# What a three-helix minibinder needs to hold a Mut7-C RNAse domain

The surface covered here is a mixed one. Greasy and aromatic side chains sit at its centre, lysines line one side, and a loop with exposed backbone runs along another. It belongs to a Mut7-C RNAse domain-containing protein from a Cloacimonadota bacterium, and the binder is a 64-residue minibinder that lays two of its helices, the first and the third, across it. Every structure and every outcome below was computed, not measured, so whether any of these designs really binds is unknown.

Target sequence: MAENRKKFLLDENLAKLAKWLRMLGYDVAIYRSINNEKKISLCNKERRVYLTRSNKIAKRKEIFSRMLIRTEKYDEQLLEMSHLLEFNNKMLSSRCLVCNDKLQKIQVEKIKDLIPKYVTDNFSDFKICRKCGKIFWNGSHYAAMKSKLKNLLTT

Starting binder sequence: MSDEEVKEIEEALRKLMKGEIGAKELREAIKKLASSSSPEALSFYDWASFIIDMFSDDDDDRRR

A model of the two together, with the target as the first chain:
């Protein structure tokens, strides 16, 4: 079954939603330094679903796939768009929540001086974003995010 | 950073993620890490701030 195949483009005011969608493993673009016409062009070229809180943008028929996000809180937004989403354990935490790039596994010996000893001593499965350098691990935050997403998206 | 300090912040983050405490107190508790000369403390500050941002509805006070 093809899962997490949809790609998204989000406006900057949906940055928190974008992080949660990336946690699910979705490719989510935010283009910060370009005008709306360029964003629409890239959205269509890259076959993304454009998520926006702007009624004006949501009415633009030249956007091939678009959805107005009406709610303001990220968890309500996830529910509002849940028909587009699937929970998939294999895709969880596969993307940098900041950069959208795919994360790469990294040995703790290479990063032990960059994070507290308590973390390297008590957790495993370290990953790094090569674009921004941010390090991720499966701590309590991962378990909490996974539980929240699972509860929101499964029946 | 001491093991106890990291452990306390991690526990507070867990409570924040469950909605048991607010973000303002926790942001102030980690604020000193942002001025540290230690790479590990700065990296942990970035990580903690990121987690706080993902779960907090009250972080908008800084956006004013």
């Amino acid at each position: 079954m093809a899962e997490n195949r949809k790609k998204f483009l989000l406006d900057e005011n949906l940055a928190k939603l974008a992080k949660w969608l990336r946690m699910l493993g979705y490719d989510v673009a935010i283009y910060r330094s370009i005008n709306n016409e360029k964003k629409i062009s890239l959205c269509n070229k890259e076959r993304r679903v454009y998520l926006t809180r702007s009624n004006k943008i949501a009415k633009r028929k030249e956007i091939f796939s678009r959805m107005l996000i009406r709610t303001e809180k990220y968890d309500e937004q996830l529910l509002e768009m849940s028909h587009l989403l699937e929970f998939n354990n294999k895709m969880l935490s596969s993307r940098c929540l900041v950069c959208n790039d795919k994360l790469q596994k990294i040995q703790v010996e290479k990063i032990k001086d960059l994070i507290p000893k308590y973390v390297t001593d008590n957790f495993s499965d370290f990953k790094i974003c090569r674009k921004c350098g941010k390090i991720f691990w499966n701590g309590s935050h991962y378990a909490a995010m996974k539980s929240k997403l699972k509860n929101l998206l499964t029946t | 950073m001491s093991d106890e300090e990291v452990k306390e912040i991690e526990e507070a983050l867990r409570k924040l993620m469950k909605g048991e405490i607010g973000a303002k107190e926790l942001r102030e508790a980690i604020k000193k890490l942002a001025s540290s000369s230690s790479p590990e403390a700065l990296s942990f500050y970035d990580w903690a701030s990121f987690i706080i941002d993902m779960f907090s509805d009250d972080d908008d006070d800084r956006r004013r």

On the target, W137 and H141 form an aromatic patch near the middle. Next to it run D113, L114, I115 and P116, leading into Y118. On the far side lie K16, K19 and W20, close to L97 and V98. In the starting design, helix 1 of the binder reaches Y118 and P116 through D3, V6 and K7, and S140 through E10 and M17. Helix 3 supplies the large side chains: F44, W47, F50, M54 and F55. Each design below is compared with the current lead, which at first is this starting sequence.

## The W137 and P116 contacts

The first design combined V6W with W47V. It was predicted to bind much more weakly than the current lead, which stayed in place. In the lead, the binder's V6 nestles against the target's P116 and Y118, while W47 lies against W137 and H141. With both mutations the model no longer settled on a trustworthy arrangement, so there are no new contacts to compare. The likely problem is size: a bulky ring arrived where a small side chain had fitted, and the broad ring facing W137 was lost. The pair was tested together, so the blame can't be divided.

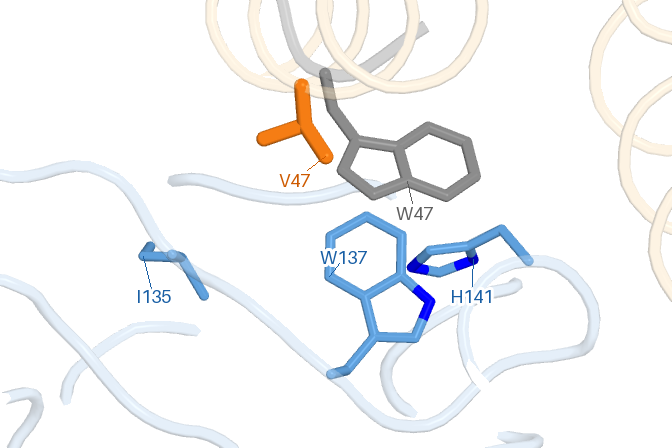
Binder mutation W47V beside the target's I135, W137 and H141, with the old side chain in gray, the new one in orange and the target's residues in blue. Each close-up shows one of several predicted models, with close polar atoms joined by dashes; a bond that most other predictions lack is treated as absent in the text.

Next came V6A with D53P, again on the starting sequence. This pair, too, was predicted to be very harmful, and the lead did not change. V6 is the same small greasy contact to P116 and Y118. D53, on helix 3, makes a hydrogen bond through its backbone to the target's K16. Once more the model gave no reliable placement. Alanine offers less greasy surface than valine, and proline tends to disrupt a helix, so either change could plausibly have done the damage.

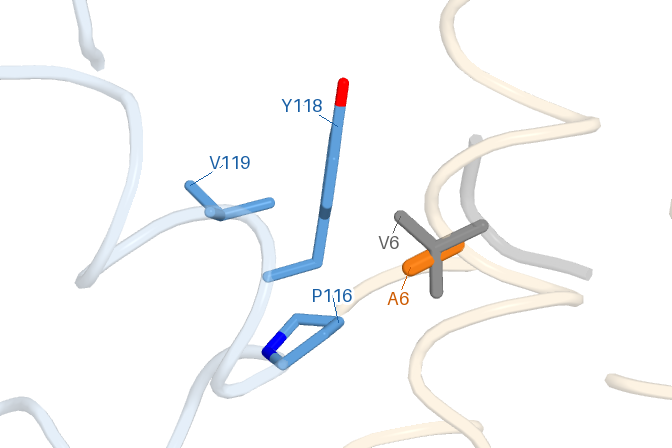
Binder mutation V6A near the target's P116, Y118 and V119.

## Y118 and the start of helix 1

K7Y, made alone, was predicted to be harmless: binding came out about level with the current lead, and the mutation was not carried forward. Lysine 7 rests against the target's Y118, and the tyrosine that replaced it did the same. Elsewhere the binder's E40 picked up contact with L114, and D57 formed a salt bridge with K16, yet predicted binding did not move. A long lysine and an aromatic ring can both lie along a tyrosine, which may be why the swap cost nothing.

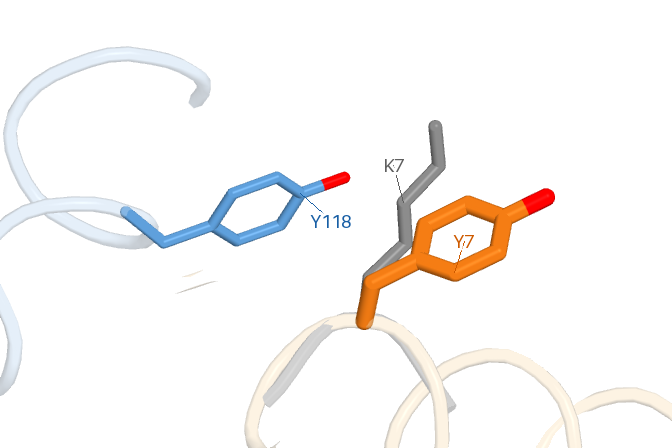
Binder mutation K7Y against the target's Y118.

K7R was then paired with D46E, and predicted binding was again essentially unchanged, so the lead stood. Arginine kept the contact with Y118. D46 on helix 3 makes only a fleeting approach to the target's K134, and glutamate did likewise. F44 gained a contact with W137, without visible benefit. Both mutations preserve charge, which probably explains the quiet result.

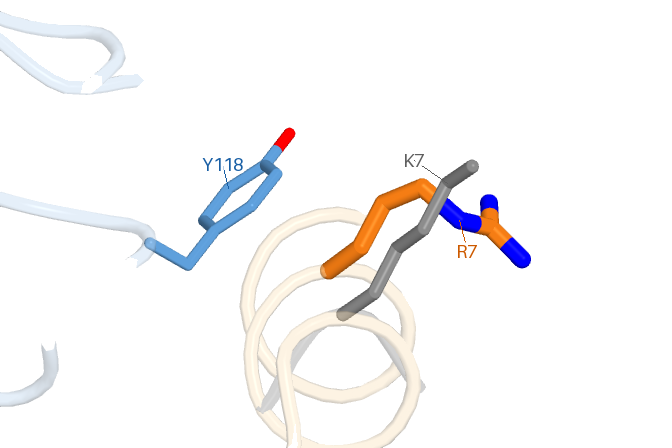
Binder mutation K7R against the target's Y118.

## The 113–116 stretch

The next design carried E40I and F44S, neighbours one turn apart on helix 3. It was predicted to bind much more weakly, and the lead was kept. In the lead, E40 sits against the target's I115, and F44 presses its ring onto P116. After the double mutation the model had no dependable pose to offer. Serine is small and polar, so it cannot replace the greasy surface that phenylalanine gives P116, and this may be the larger loss. The test doesn't separate the two, however, and isoleucine at 40 may have contributed.

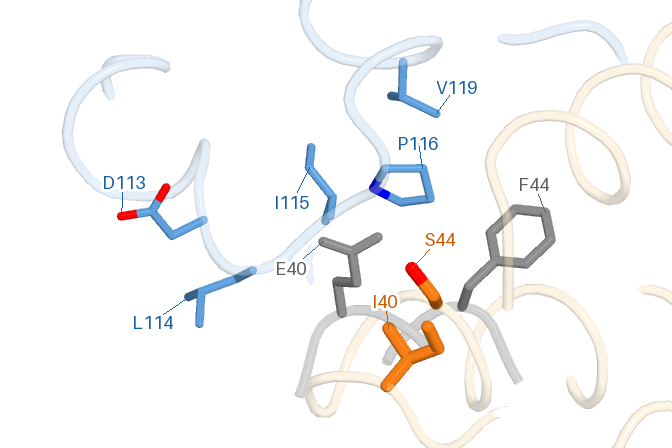
Binder mutations E40I and F44S facing the target's D113, L114, I115, P116 and V119.

## The lysine side

D53N and D57P were tried together at the end of helix 3 and in the loop that follows. The pair was predicted to impair binding, plainly but less severely than the designs that lost their pose, and the lead remained. N53 kept the backbone hydrogen bond to the target's K16. D57 had only brushed K73 and Y74, and P57 had no lasting contact at all. The contacts therefore explain little. One possibility is charge: both mutations remove a negative side chain from a region where the target shows several lysines.

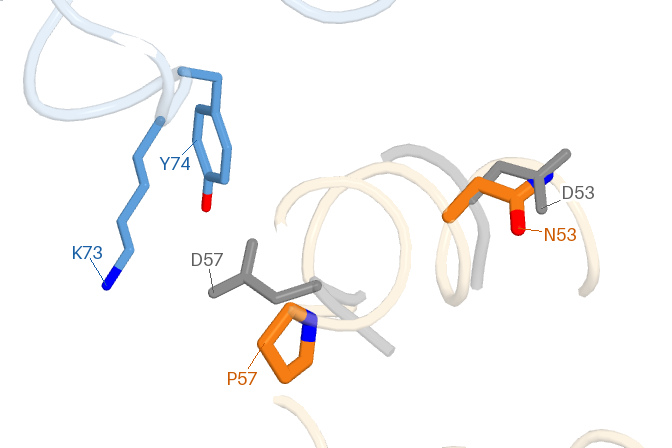
Binder mutation D57P, shown with D53N, near the target's K73 and Y74.

## The middle of helix 3

W47S returned to the tryptophan, this time with nothing else altered. It was predicted to be very harmful, and the lead stayed as it was. The lead's W47 covers the target's W137 and H141; with serine there, the model again lost any convincing placement. Because the mutation was alone, the predicted loss belongs to this position. Serine is too small and too polar to stand in for a broad aromatic side chain on an aromatic patch.

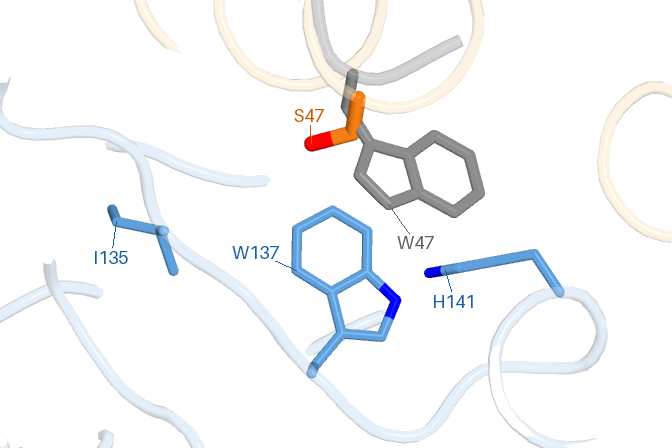
Binder mutation W47S beside the target's I135, W137 and H141.

F50L, one turn further along the helix, was also made alone. It was predicted to improve binding, and it became the new lead, so every later design contains L50. The old phenylalanine touched the target's K19, L97 and V98, and the new leucine touches the same three residues. The contact list alone does not account for the gain. Leucine is still greasy but smaller, and it may simply fit this spot with less crowding.

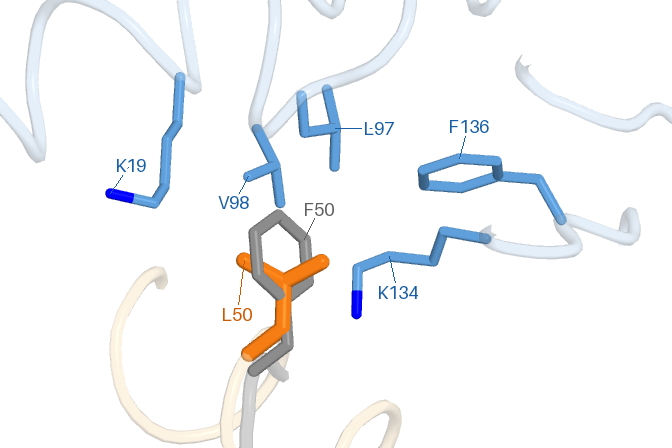
Binder mutation F50L among the target's K19, L97, V98, K134 and F136.

## S140 and the K16 corner

R14E, on helix 1, left predicted binding about where it was, and the lead kept its arginine. In that lead R14 had no lasting contact with the target. E14 gained one, a hydrogen bond to S140 along with close contact to the same residue. The new bond brought no predicted advantage, perhaps because an exposed polar side chain gives up contact with water to make it.

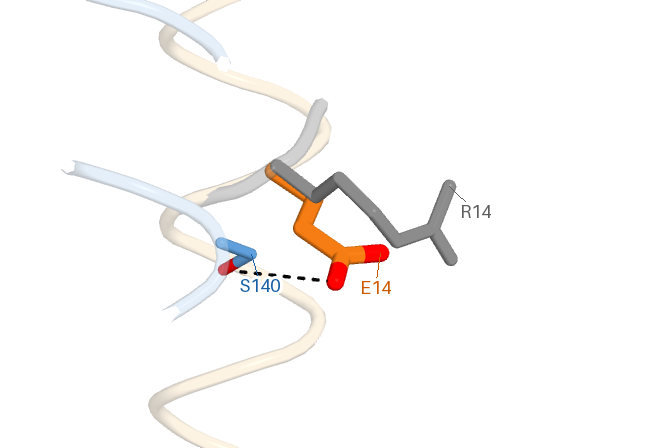
Binder mutation R14E next to the target's S140.

S56A, in the loop after helix 3, was likewise predicted to be harmless and was not adopted. Residue 56 holds the target's K16 with a backbone hydrogen bond, and that bond survived. This makes sense, since alanine changes the side chain and leaves the backbone in place. M17 lost its contact with S140 and F55 its contact with A144, but neither loss showed in the prediction.

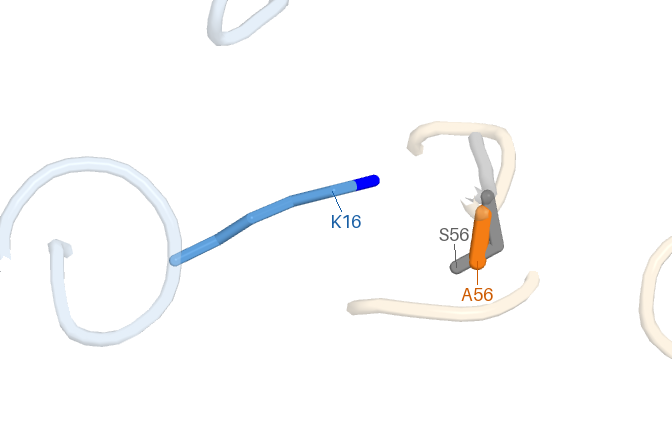
Binder mutation S56A beside the target's K16.

D57E, one residue on, made no real difference to predicted binding either, and the lead was unchanged. D57 had come only momentarily near the target's K16. The longer glutamate ended up close to D75, a target residue of the same negative charge. That is mildly unfavourable in principle, but this loop residue has so little contact that the effect may be too small to matter.

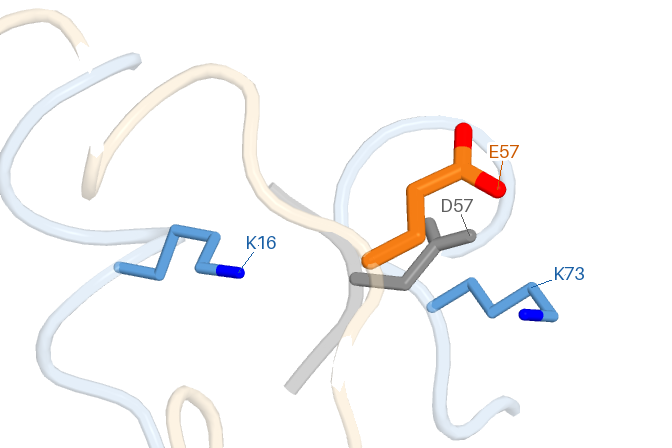
Binder mutation D57E near the target's K16 and K73.

## The outer edges and H141

D3R was combined with R62F, near the two ends of the binder. Predicted binding held level, and neither mutation was kept. R3 stayed against the target's Y118 just as D3 had, while F62 went from no steady contact to a passing one with N13. M17 lost its touch on S140. Y118 seems to accept either charge beside it, perhaps because its ring carries none of its own.

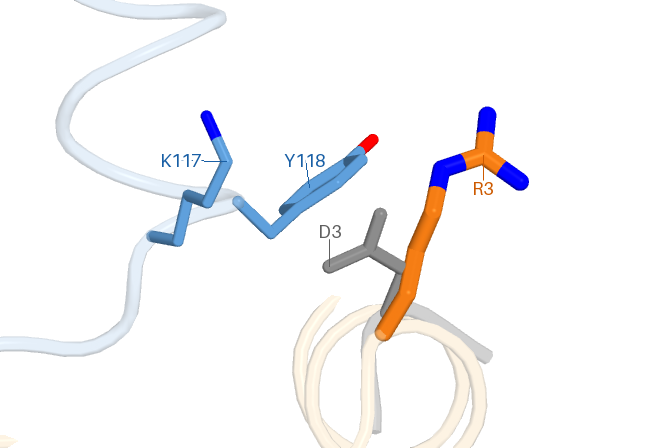
Binder mutation D3R near the target's K117 and Y118.

I51M, on helix 3, was predicted to be neutral, and the lead kept isoleucine. I51 touches the target's H141 and M145; M51 held on to H141 only. A few neighbouring contacts also went: M17 with S140, F44 with V119, and F55 with A144. Both side chains are greasy and similar in bulk, which fits a result with no clear change.

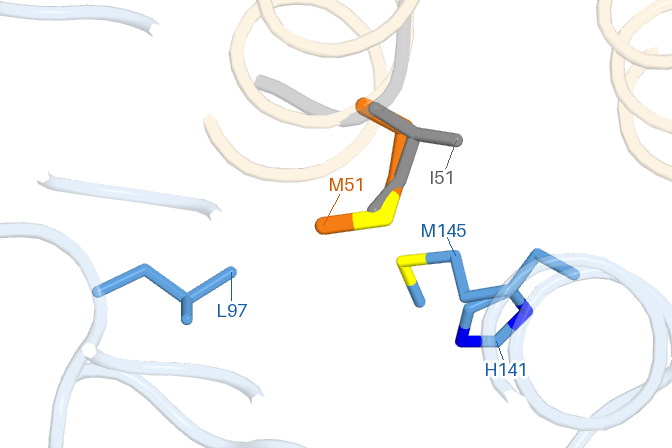
Binder mutation I51M beside the target's L97, H141 and M145.

D59K, in the tail, did not shift predicted binding appreciably, and the lead stood. D59 had no steady partner on the target. K59 came only fleetingly near E72. Opposite charges attract, but so brief an encounter at the rim would not be expected to add much.

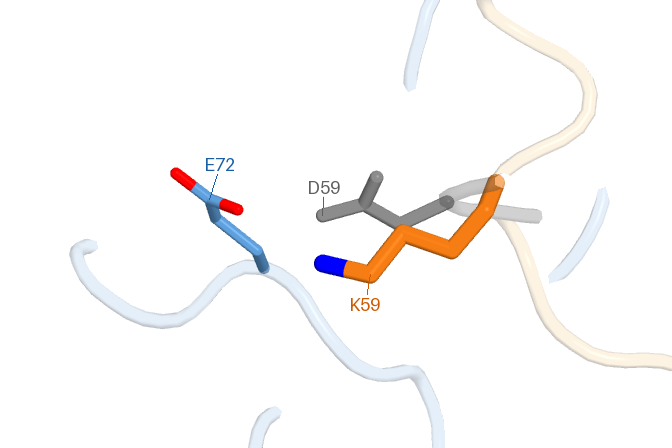
Binder mutation D59K near the target's E72.

## Back to D113 and its neighbours

E40Q and S43N were introduced together on helix 3. The design was predicted to bind more tightly than the current lead and replaced it, so both mutations were carried forward alongside L50. E40 had touched only I115. Q40 makes a side-chain hydrogen bond to the backbone of D113 and contacts D113, L114, I115 and P116. N43 kept the side-chain hydrogen bond to the backbone of L114 that S43 had made. On helix 1, E10 gained contact with Y118 and further hydrogen bonds to S140. There were losses as well: M17 from S140, D53 from K16, and M54 from L97. Removing a negative charge from beside the target's acidic D113 is a plausible reason for the gain, though the pair was never split.

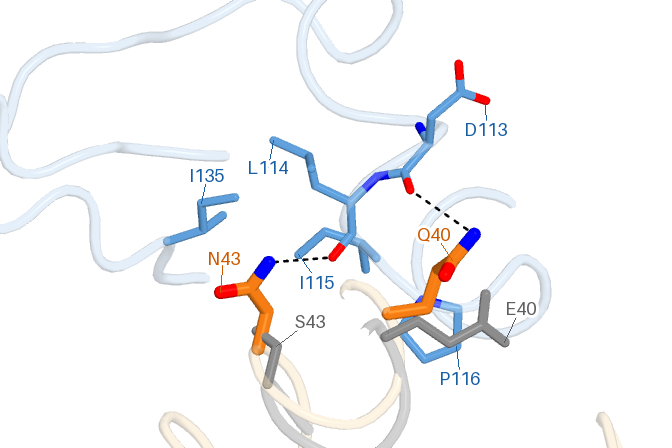
Binder mutations E40Q and S43N facing the target's D113, L114, I115, P116 and I135.

E10L with Q40P followed, built on that new lead. Predicted binding was about the same, and the lead was retained. L10 still lay against the target's Y118 and F123 but lost all of E10's hydrogen bonds to S140. P40 lost the bond to D113's backbone yet stayed in contact with L114, I115 and P116. W47 also lost its hydrogen bond to the backbone of W137 and its contact with G139, M17 let go of M145, and M54 regained L97. So many lost contacts might suggest weaker binding, and the contacts do not explain why none was predicted. The greasy contacts that remained may have made up the difference.

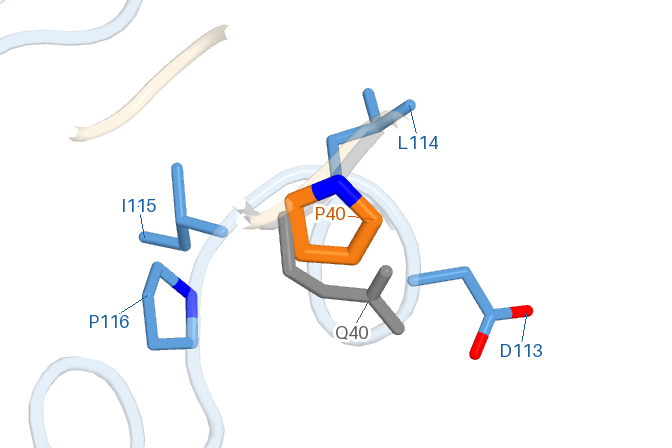
Binder mutation Q40P facing the target's D113, L114, I115 and P116.

## The design that came out ahead

The best design overall is the starting sequence with F50L, E40Q and S43N. It is predicted to bind far more tightly than the start, and its modelled interface is a confident one.

Final binder sequence: MSDEEVKEIEEALRKLMKGEIGAKELREAIKKLASSSSPQALNFYDWASLIIDMFSDDDDDRRR

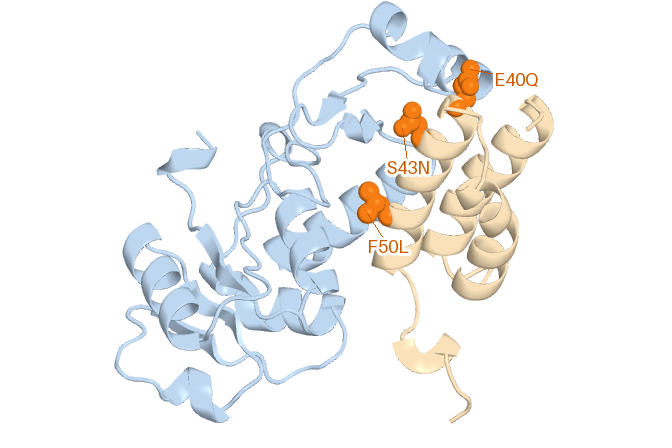
The whole final complex, with the target in pale blue, the binder in pale orange and the side chains that differ from the start as orange spheres.

## What this target wants from a binder

The predictions favor a broad aromatic side chain at binder position 47, over the target's W137 and H141. This is the firmest lesson, because serine there was very harmful on its own, and valine fared just as badly in a pair. Phenylalanine at 44, against P116, also looks worth keeping, as does a valine-sized greasy residue at 6, between P116 and Y118. Those two rest on paired mutations, so they are likely rather than settled.

At position 50, near L97 and V98, leucine is favored over phenylalanine: greasy, but not too large. Facing D113 to P116, an uncharged glutamine at 40 with asparagine at 43 did well as a pair. Proline at 40 was tolerated alongside E10L, so the glutamine's hydrogen bond may not be essential.

Near the target's lysines, it seems prudent to keep the acids at 53 and 57 and to avoid proline in that stretch, although each warning comes from a combined test. Glutamate at 57 was harmless. Positions 3, 7, 14, 51, 56 and 59 accepted the changes tried, which leaves them open for other needs. An added hydrogen bond or passing charge contact at the edge did little by itself in these predictions. Filling the greasy centre with side chains of the right size appears to matter more.